The target is an HTH hxlR-type domain-containing protein from Promicromonospora.

Target sequence: MKRASGRSTCPVSFGLEAFGDRWSLLVVRDIVYFGKHTFNEFLASDEAISPSVLSARLDGLVGAGLVRRSPDPADGRRVRYDLTERGLGLIPVLVEVAEWGATHDPATGAPADWIALVRENKAEMVRRYTETVRRGGAVFVGEDSVVAQVAADPPGALRAPARALPAGSA

Starting binder sequence: MNMTPDQRKGYEAWQQAVATVTIERGELVSPRLLRLARRVLSLPALSDERIEAFRELWREIRRER

Structure prediction before any mutation:
């Protein structure tokens, strides 16, 4: 992806070229949080994006090297969209945008306890999100989801070191 | 609740996972955590009552850690 001609060298300006519209980060959200990968899955999101706008945004994300498209193994007539390694780098951005939005929207649907968990354990949660999505998983969907990981092993900014247990427990 | 359908599905998945893991730990967790986890699972999946029960469970898990 290259900086548009006539634009400044400001990195915030560069970021806005990739995801500064109303839709591109929502596609990233849908992959990361909800494990959506196909055009029809993205189209069904609650923001009700039109097919023509969605097509343009997906083409833009692919052209920027943030998303790759491949044939869907379940249905060869469908295209599957996944984040690239460069696209995975948007996960920290998504986390900060979600925290900001949840803080400043009094009518937010974001669960306050999840938002607080992520805020209080940001580096670890970004790592878990990134590794999970890299493997084809999602935050809220699937057996190896981030929520399943958190349920089994909560992140512990305040967690005491594990005490040794007697051998043979388990 | 102000949650979208996708937000509700995701939050319910978290509720289910936490309550299930808590129950599976059995005697390794307090009787209070077991009661709270059982209450979460006893309530309808899309109900405000289940969400409120889960918030209490999660707070108590954090207090006991």
């Amino acid at each position: 992806m290259k900086r548009a001609s006539g634009r400044s060298t400001c990195p915030v300006s560069f970021g806005l070229e990739a995801f500064g519209d109303r839709w591109s980060l929502l596609v990233v959200r849908d992959i990361v949080y909800f494990g959506k990968h196909t055009f029809n899955e993205f189209l069904a999101s609650d923001e009700a994006i039109s097919p023509s706008v969605l097509s343009a945004r997906l083409d833009g994300l692919v052209g920027a090297g943030l998303v790759r498209r491949s044939p869907d193994p379940a249905d060869g007539r469908r295209v599957r969209y996944d984040l690239t390694e460069r696209g995975l780098g948007l996960i920290p951005v998504l986390v900060e945008v979600a925290e900001w939005g949840a803080t400043h929207d009094p009518a937010t649907g974001a669960p306050a306890d999840w938002i607080a968990l992520v805020r209080e354990n940001k580096a670890e949660m970004v790592r878990r999100y990134t590794e999970t999505v890299r493997r084809g998983g999602a935050v809220f969907v699937g057996e190896d989801s981030v929520v399943a990981q958190v349920a089994a092993d909560p992140p512990g900014a305040l967690r005491a070191p594990a005490r040794a247990l007697p051998a043979g427990s388990a | 609740m102000n949650m979208t359908p996708d937000q509700r599905k995701g939050y319910e998945a978290w509720q289910q996972a936490v309550a299930t893991v808590t129950i599976e730990r059995g005697e390794l967790v307090s009787p209070r955590l077991l009661r709270l986890a059982r209450r979460v699972l006893s309530l309808p999946a899309l109900s405000d009552e289940r969400i409120e029960a889960f918030r209490e469970l999660w707070r108590e898990i954090r207090r006991e850690r």

Every structure and effect described here is a model's prediction, and none has been measured.

Q: Is a binder with Met3His, Pro5Lys and Phe54Tyr worth pursuing?

A: No, it is predicted to bind far worse than the starting design, our first reference. In that design, Met3 in the opening loop rests on target Gly109, Pro5 in helix 1 meets target Asp46, and Phe54 in helix 3 grazes target Asp113. The variant has no reliable placement, so we cannot single out a mutation.

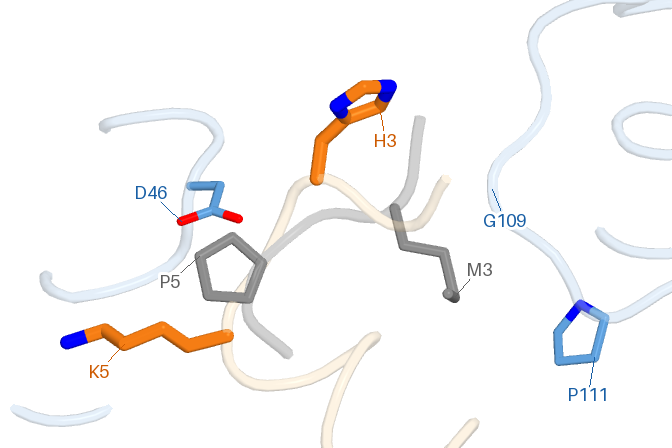
Met3His and Pro5Lys near target Asp46, Gly109 and Pro111, with old side chains gray, new ones orange and target residues blue. The close-ups each come from a single predicted structure, whose polar contacts are dashed; the text counts only contacts that most of the models share.

Q: Could Asn2Tyr cost the binder some of its grip?

A: No, the predicted grip stays about the same. Binder Asn2 hydrogen-bonds to the backbone of target Ala107, while tyrosine only skims the loop from Ala107 to Gly109. That bond seems dispensable.

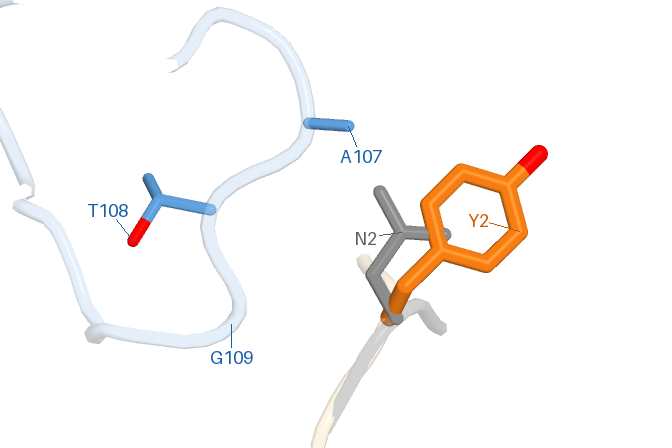
Asn2Tyr beside target Ala107, Thr108 and Gly109.

Q: Does Met3Leu give the target a stronger partner?

A: No, a weaker one is predicted. Leucine still lies against target Gly109, but binder Asn2 loses its bond to target Ala107, and binder Tyr11 loses its packing and hydrogen bond with target Asp113. Flexible, unbranched methionine may seat this end of the binder better.

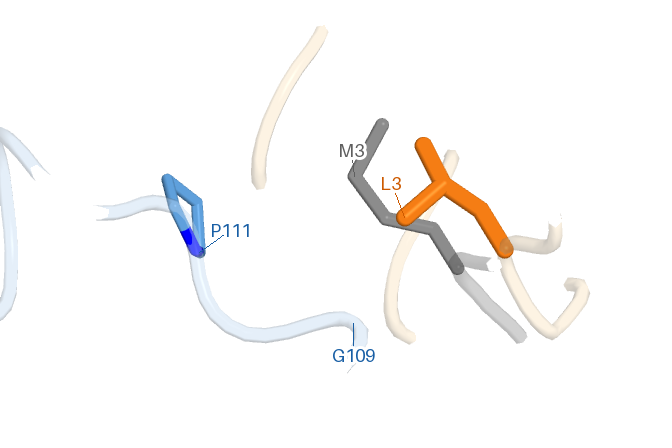
Met3Leu near target Gly109 and Pro111.

Q: With Trp14Val, would the complex be more or less stable?

A: Far less stable, the model predicts. From helix 1, binder Trp14 presses against target Asp113, Trp114 and Val147. With valine, no dependable binding arrangement emerges. A small branched side chain probably cannot cover the largely nonpolar patch that the broad indole ring spans.

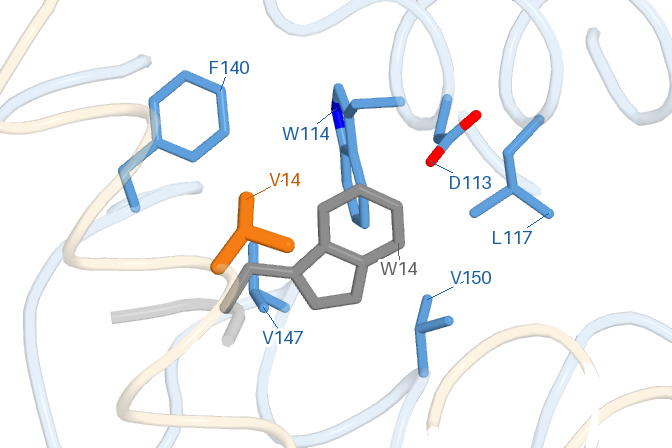
Trp14Val among target Asp113, Trp114, Leu117, Phe140, Val147 and Val150.

Q: Which way does binding move with Tyr11Asp, Val21Ile and Trp58Leu?

A: Sharply downward in the prediction. In helix 1, Tyr11 lies on target Pro111 and hydrogen-bonds to target Asp113, and Val21 meets target Ala151. In helix 3, Trp58 covers target Leu117, Val150 and Pro154. The variant's position is uncertain. Losing aromatic surface and putting an acid near Asp113 are plausible causes, though neither is isolated.

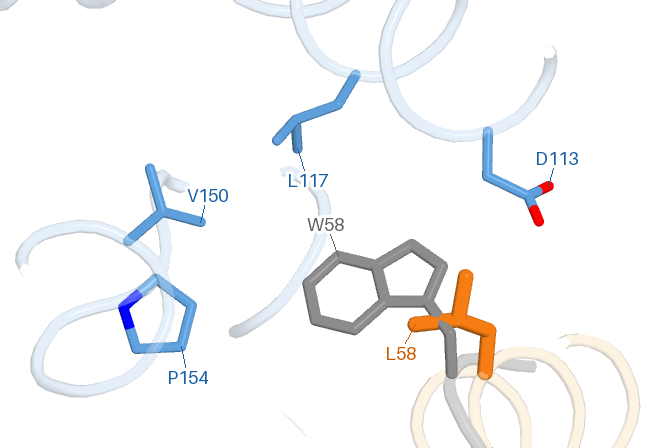
Trp58Leu near target Asp113, Leu117, Val150 and Pro154.

Q: Are Pro5Leu, Tyr11Thr and Arg55Val together worth pursuing?

A: No, predicted binding is far worse. Binder Leu5 only brushes target Asp46, and Thr11 grazes target Pro111 without bonding to Asp113. Position 55 in helix 3 remains marginal. The binder shifts: its Trp14 gains a hydrogen bond to target Asp113, but its Thr4 and Arg25 lose theirs to target Asp46 and Ala152. Threonine may be too short to replace tyrosine, although the other mutations could contribute.

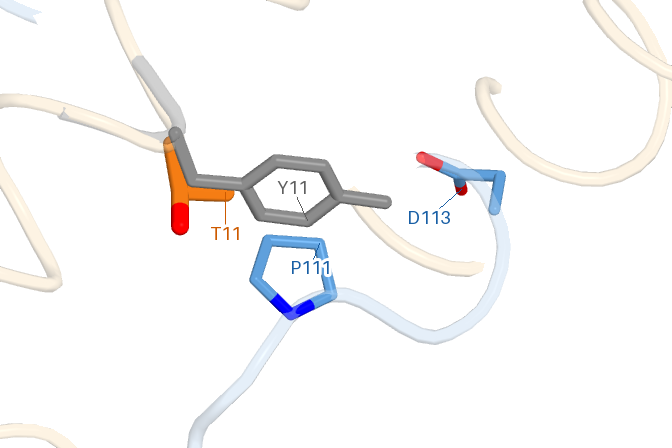
Tyr11Thr beside target Pro111 and Asp113.

Q: Could Ala13Asn loosen the grip?

A: No, the predicted grip tightens, and this becomes the reference. In helix 1, binder Ala13 hardly reaches target Phe140 and Val147. Asparagine hydrogen-bonds to the backbone of Phe140, in a loop, where backbone groups are often free to accept a partner. That bond is the likeliest explanation, although binder Trp58 also trades target Leu117 for Asp113 and Leu158, and binder Arg65 gains Leu158.

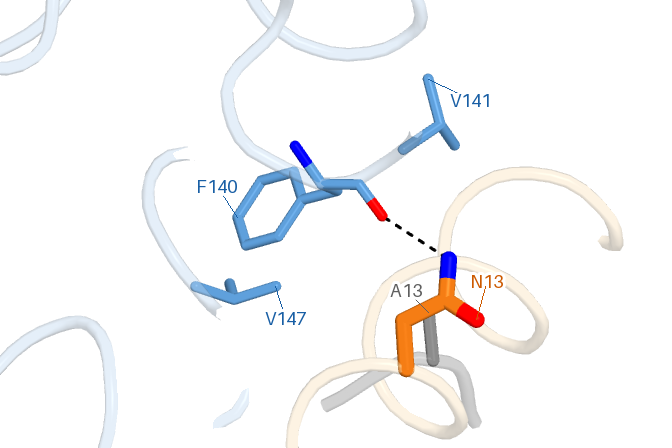
Ala13Asn near target Phe140, Val141 and Val147.

Q: Would Asp6Trp, Asn13Leu and Arg65Val make a stronger partner?

A: No, a much weaker one is predicted, with no trustworthy placement. In the reference, Asp6 in helix 1 touches target Phe34 and forms a salt bridge with target Lys36, despite lying near the like-charged Asp46. Binder Asn13 and the terminal Arg65 bond to the target backbone at Phe140 and Ala157. The replacement side chains can make none of these polar links, but their separate costs are unresolved here.

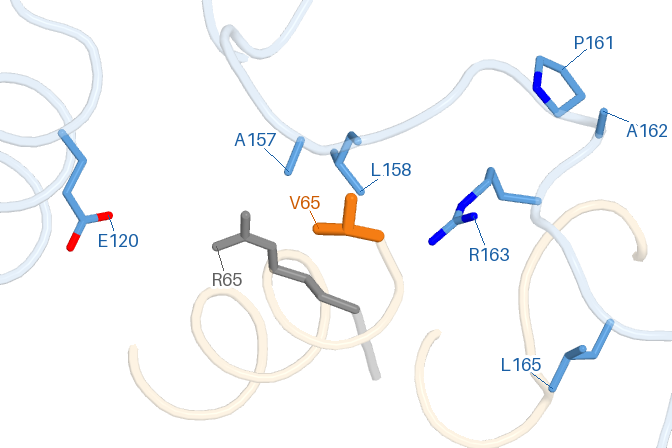
Arg65Val with target residues including Glu120, Ala157 and Leu158.

Q: Is the complex more or less stable with Asn2Met, Tyr11Thr and Glu64Asp?

A: It is expected to be far less stable. Binder Met2 leaves target Ala107, Thr11 lacks tyrosine's bond to target Asp113, and Asp64 gives up a faint touch on target Pro161. Binder Trp58 regains target Leu117. Since position 2 has already tolerated change and position 64 is peripheral, suspicion falls on Tyr11Thr, without proof.

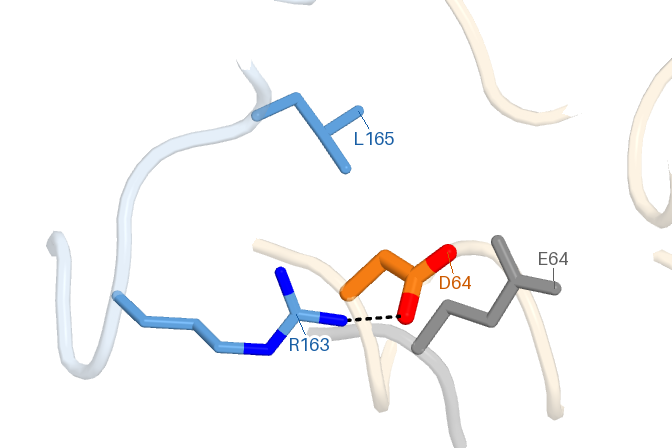
Glu64Asp near target Arg163 and Leu165.

Q: Where does binding go with Asn2Asp?

A: It stays about flat in the model. Binder Asp2 makes no lasting contact, and binder Trp58 slips off target Asp113. Once more, losing the bond to target Ala107 appears to cost little.

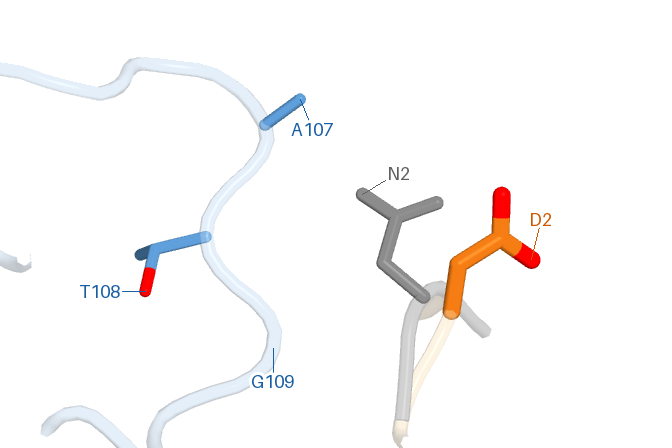
Asn2Asp beside target Ala107, Thr108 and Gly109.

Q: Is Arg63Tyr worth pursuing?

A: Not for binding, which is predicted to be essentially unchanged. Late in helix 3, binder Arg63 just reaches target Leu165, and tyrosine finds no regular partner. Binder Trp58 picks up target Leu117 to no clear benefit. We keep arginine.

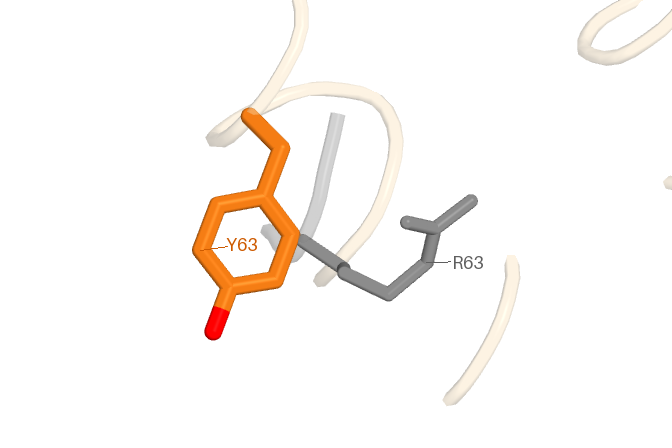
Arg63Tyr, with no target residue close enough to be drawn.

Q: Could Lys9Arg, Glu12Asp and Ile61Val cost some grip?

A: No, the modelled grip tightens, and all three enter the reference. Binder positions 9 and 12 in helix 1 and 61 in helix 3 have no consistent target contact before or after, so contacts do not explain the gain. These conservative swaps might subtly adjust the binder's own structure, but none can be credited alone.

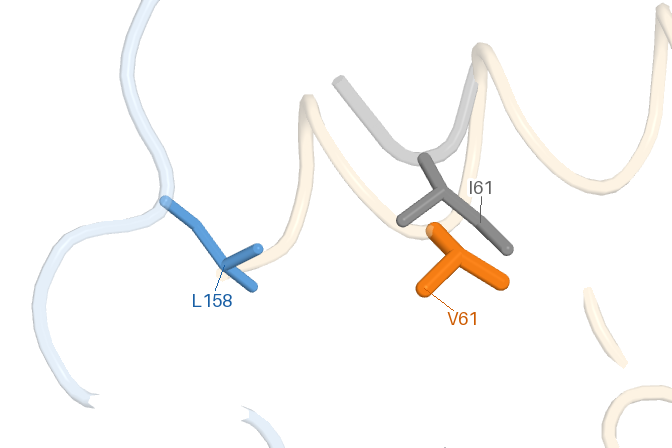
Ile61Val near target Leu158.

Q: Does Val21Thr offer the target a stronger partner?

A: No, an equivalent one is predicted, so valine stays. Binder Val21 sits against the target's helical Ala151 and Ala152, and threonine keeps only Ala151. Binder Asp6 also moves away from the like-charged target Asp30. Threonine's valine-like shape may be why its hydroxyl is tolerated.

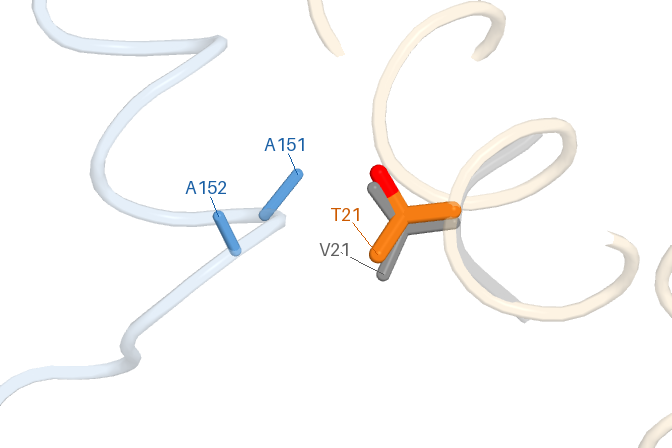
Val21Thr beside target Ala151 and Ala152.

Q: Would Val21Tyr, Thr22Val and Ile51Phe make the complex more or less stable?

A: Much less stable, by prediction. Binder Tyr21 still meets target Ala151 and Ala152, while positions 22 in helix 1 and 51 in helix 3 stay clear of the target. The contacts leave the drop unexplained. The larger rings might crowd the interface or the binder's own fold.

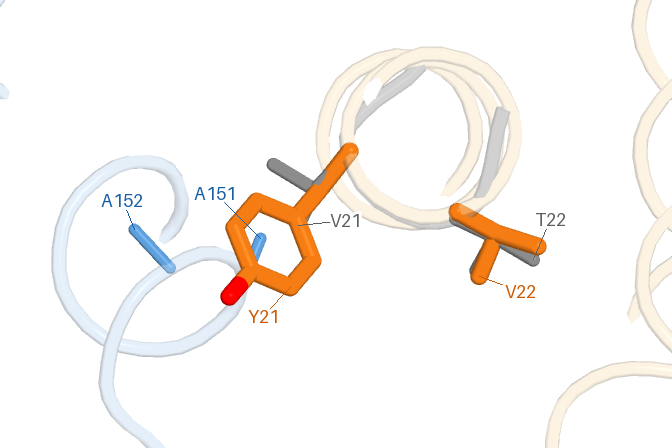
Val21Tyr and Thr22Val near target Ala151 and Ala152.

Q: Which direction does binding take with Asn13Leu alone?

A: Downward, the model says. Binder Leu13 leans on target Val141 but cannot form the hydrogen bond to the Phe140 backbone. With both alanine and leucine faring worse than asparagine, this site appears to reward a polar link over nonpolar contact.

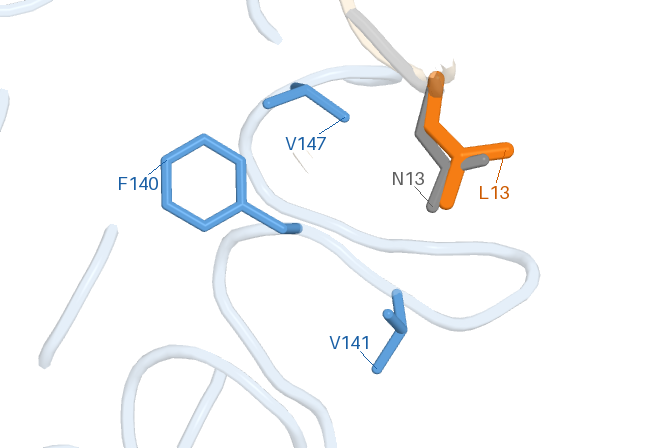
Asn13Leu near target Phe140, Val141 and Val147.

Q: Is the combination of Val21Thr, Phe54Thr and Arg65His worth pursuing?

A: No, it is predicted to bind far worse. Binder Thr21 again keeps only target Ala151, Thr54 loses a slight touch on target Asp113, and His65 keeps target Pro154 but not Leu158. Binder Trp58 gains target Val150 and Pro154, while Trp14 loses target Leu117. Val21Thr alone was neutral, which points toward the other mutations or their combination. Perhaps Phe54 supports the binder's fold.

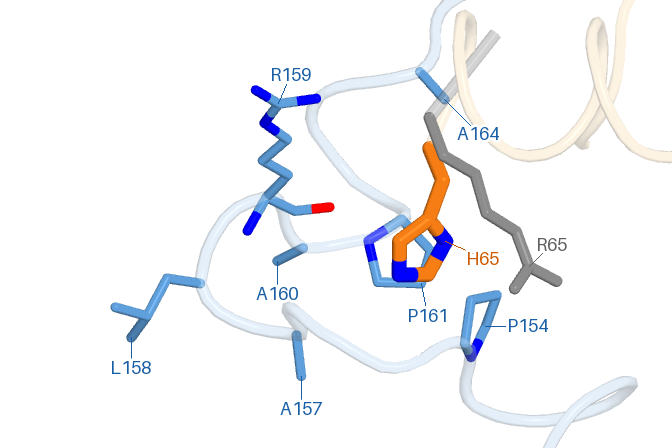
Arg65His with target residues including Pro154, Ala157 and Leu158.

Q: Could Asn2Met, Pro5Asn and Arg65Val weaken the grip?

A: No, the expected grip is much as before, and the reference stands. Binder Met2 only brushes target Gly109, Asn5 replaces proline's packing with a backbone hydrogen bond to target Asp46, and Val65 leaves target Pro154 and Leu158 to graze Arg159. Both ends seem adaptable, though gains and losses could be cancelling.

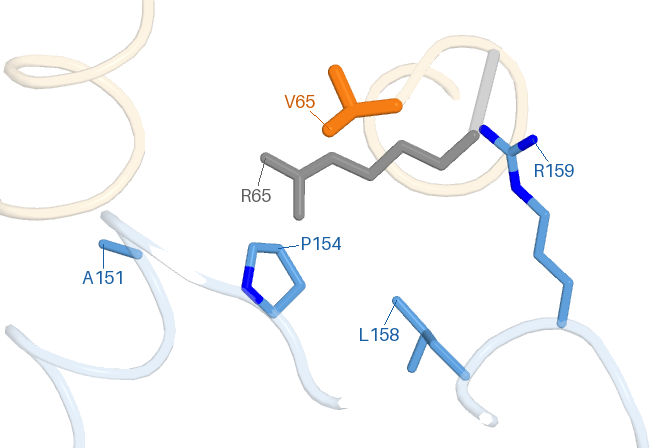
Arg65Val near target Ala151, Pro154, Leu158 and Arg159.

The best design overall carries Lys9Arg, Glu12Asp, Ala13Asn and Ile61Val. It is predicted to bind far better than the start, with a confidently modelled interface.

Final binder sequence: MNMTPDQRRGYDNWQQAVATVTIERGELVSPRLLRLARRVLSLPALSDERIEAFRELWREVRRER

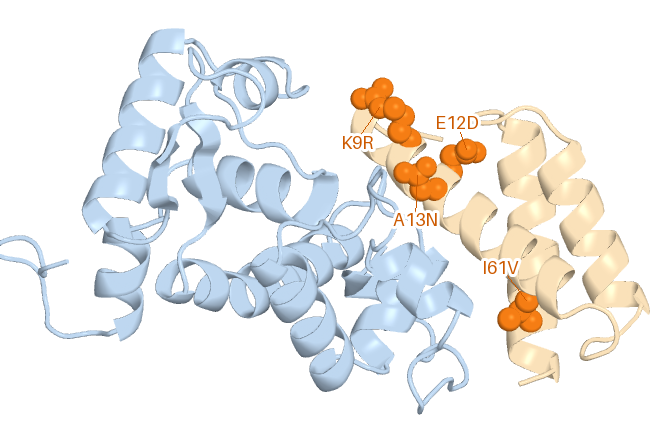
The final complex, with the target pale blue, the binder pale orange and the side chains that differ from the start as orange spheres.

What, then, does this target want? The predictions favor a large aromatic at binder position 14, where tryptophan finally covers target Trp114, Leu117, Val147, Val150 and Ala151. They favor asparagine at 13, bonding to the target's Phe140 backbone, and methionine over leucine at 3, against target Gly109 and Pro111. Valine or threonine suits position 21, opposite target Ala151.

The case for binder Tyr11 at target Pro111 and Asp113, Trp58 at target Asp113 and Leu117, and Asp6 at target Lys36 rests on combined mutations, but every variant replacing one of them is predicted to bind far worse. The same caution applies to Phe54. Binder Thr4's bond to target Asp46 and Arg62's salt bridge with target Glu120 persist, though neither residue is ever varied. Arg9, Asp12 and Val61 are favored as a set, for unclear reasons.

Binder positions 2 and 63 look tolerant, and 5 and 65 may be too. The predictions argue against shrinking the interface aromatics or trading the hydrogen bond at position 13 for a nonpolar side chain.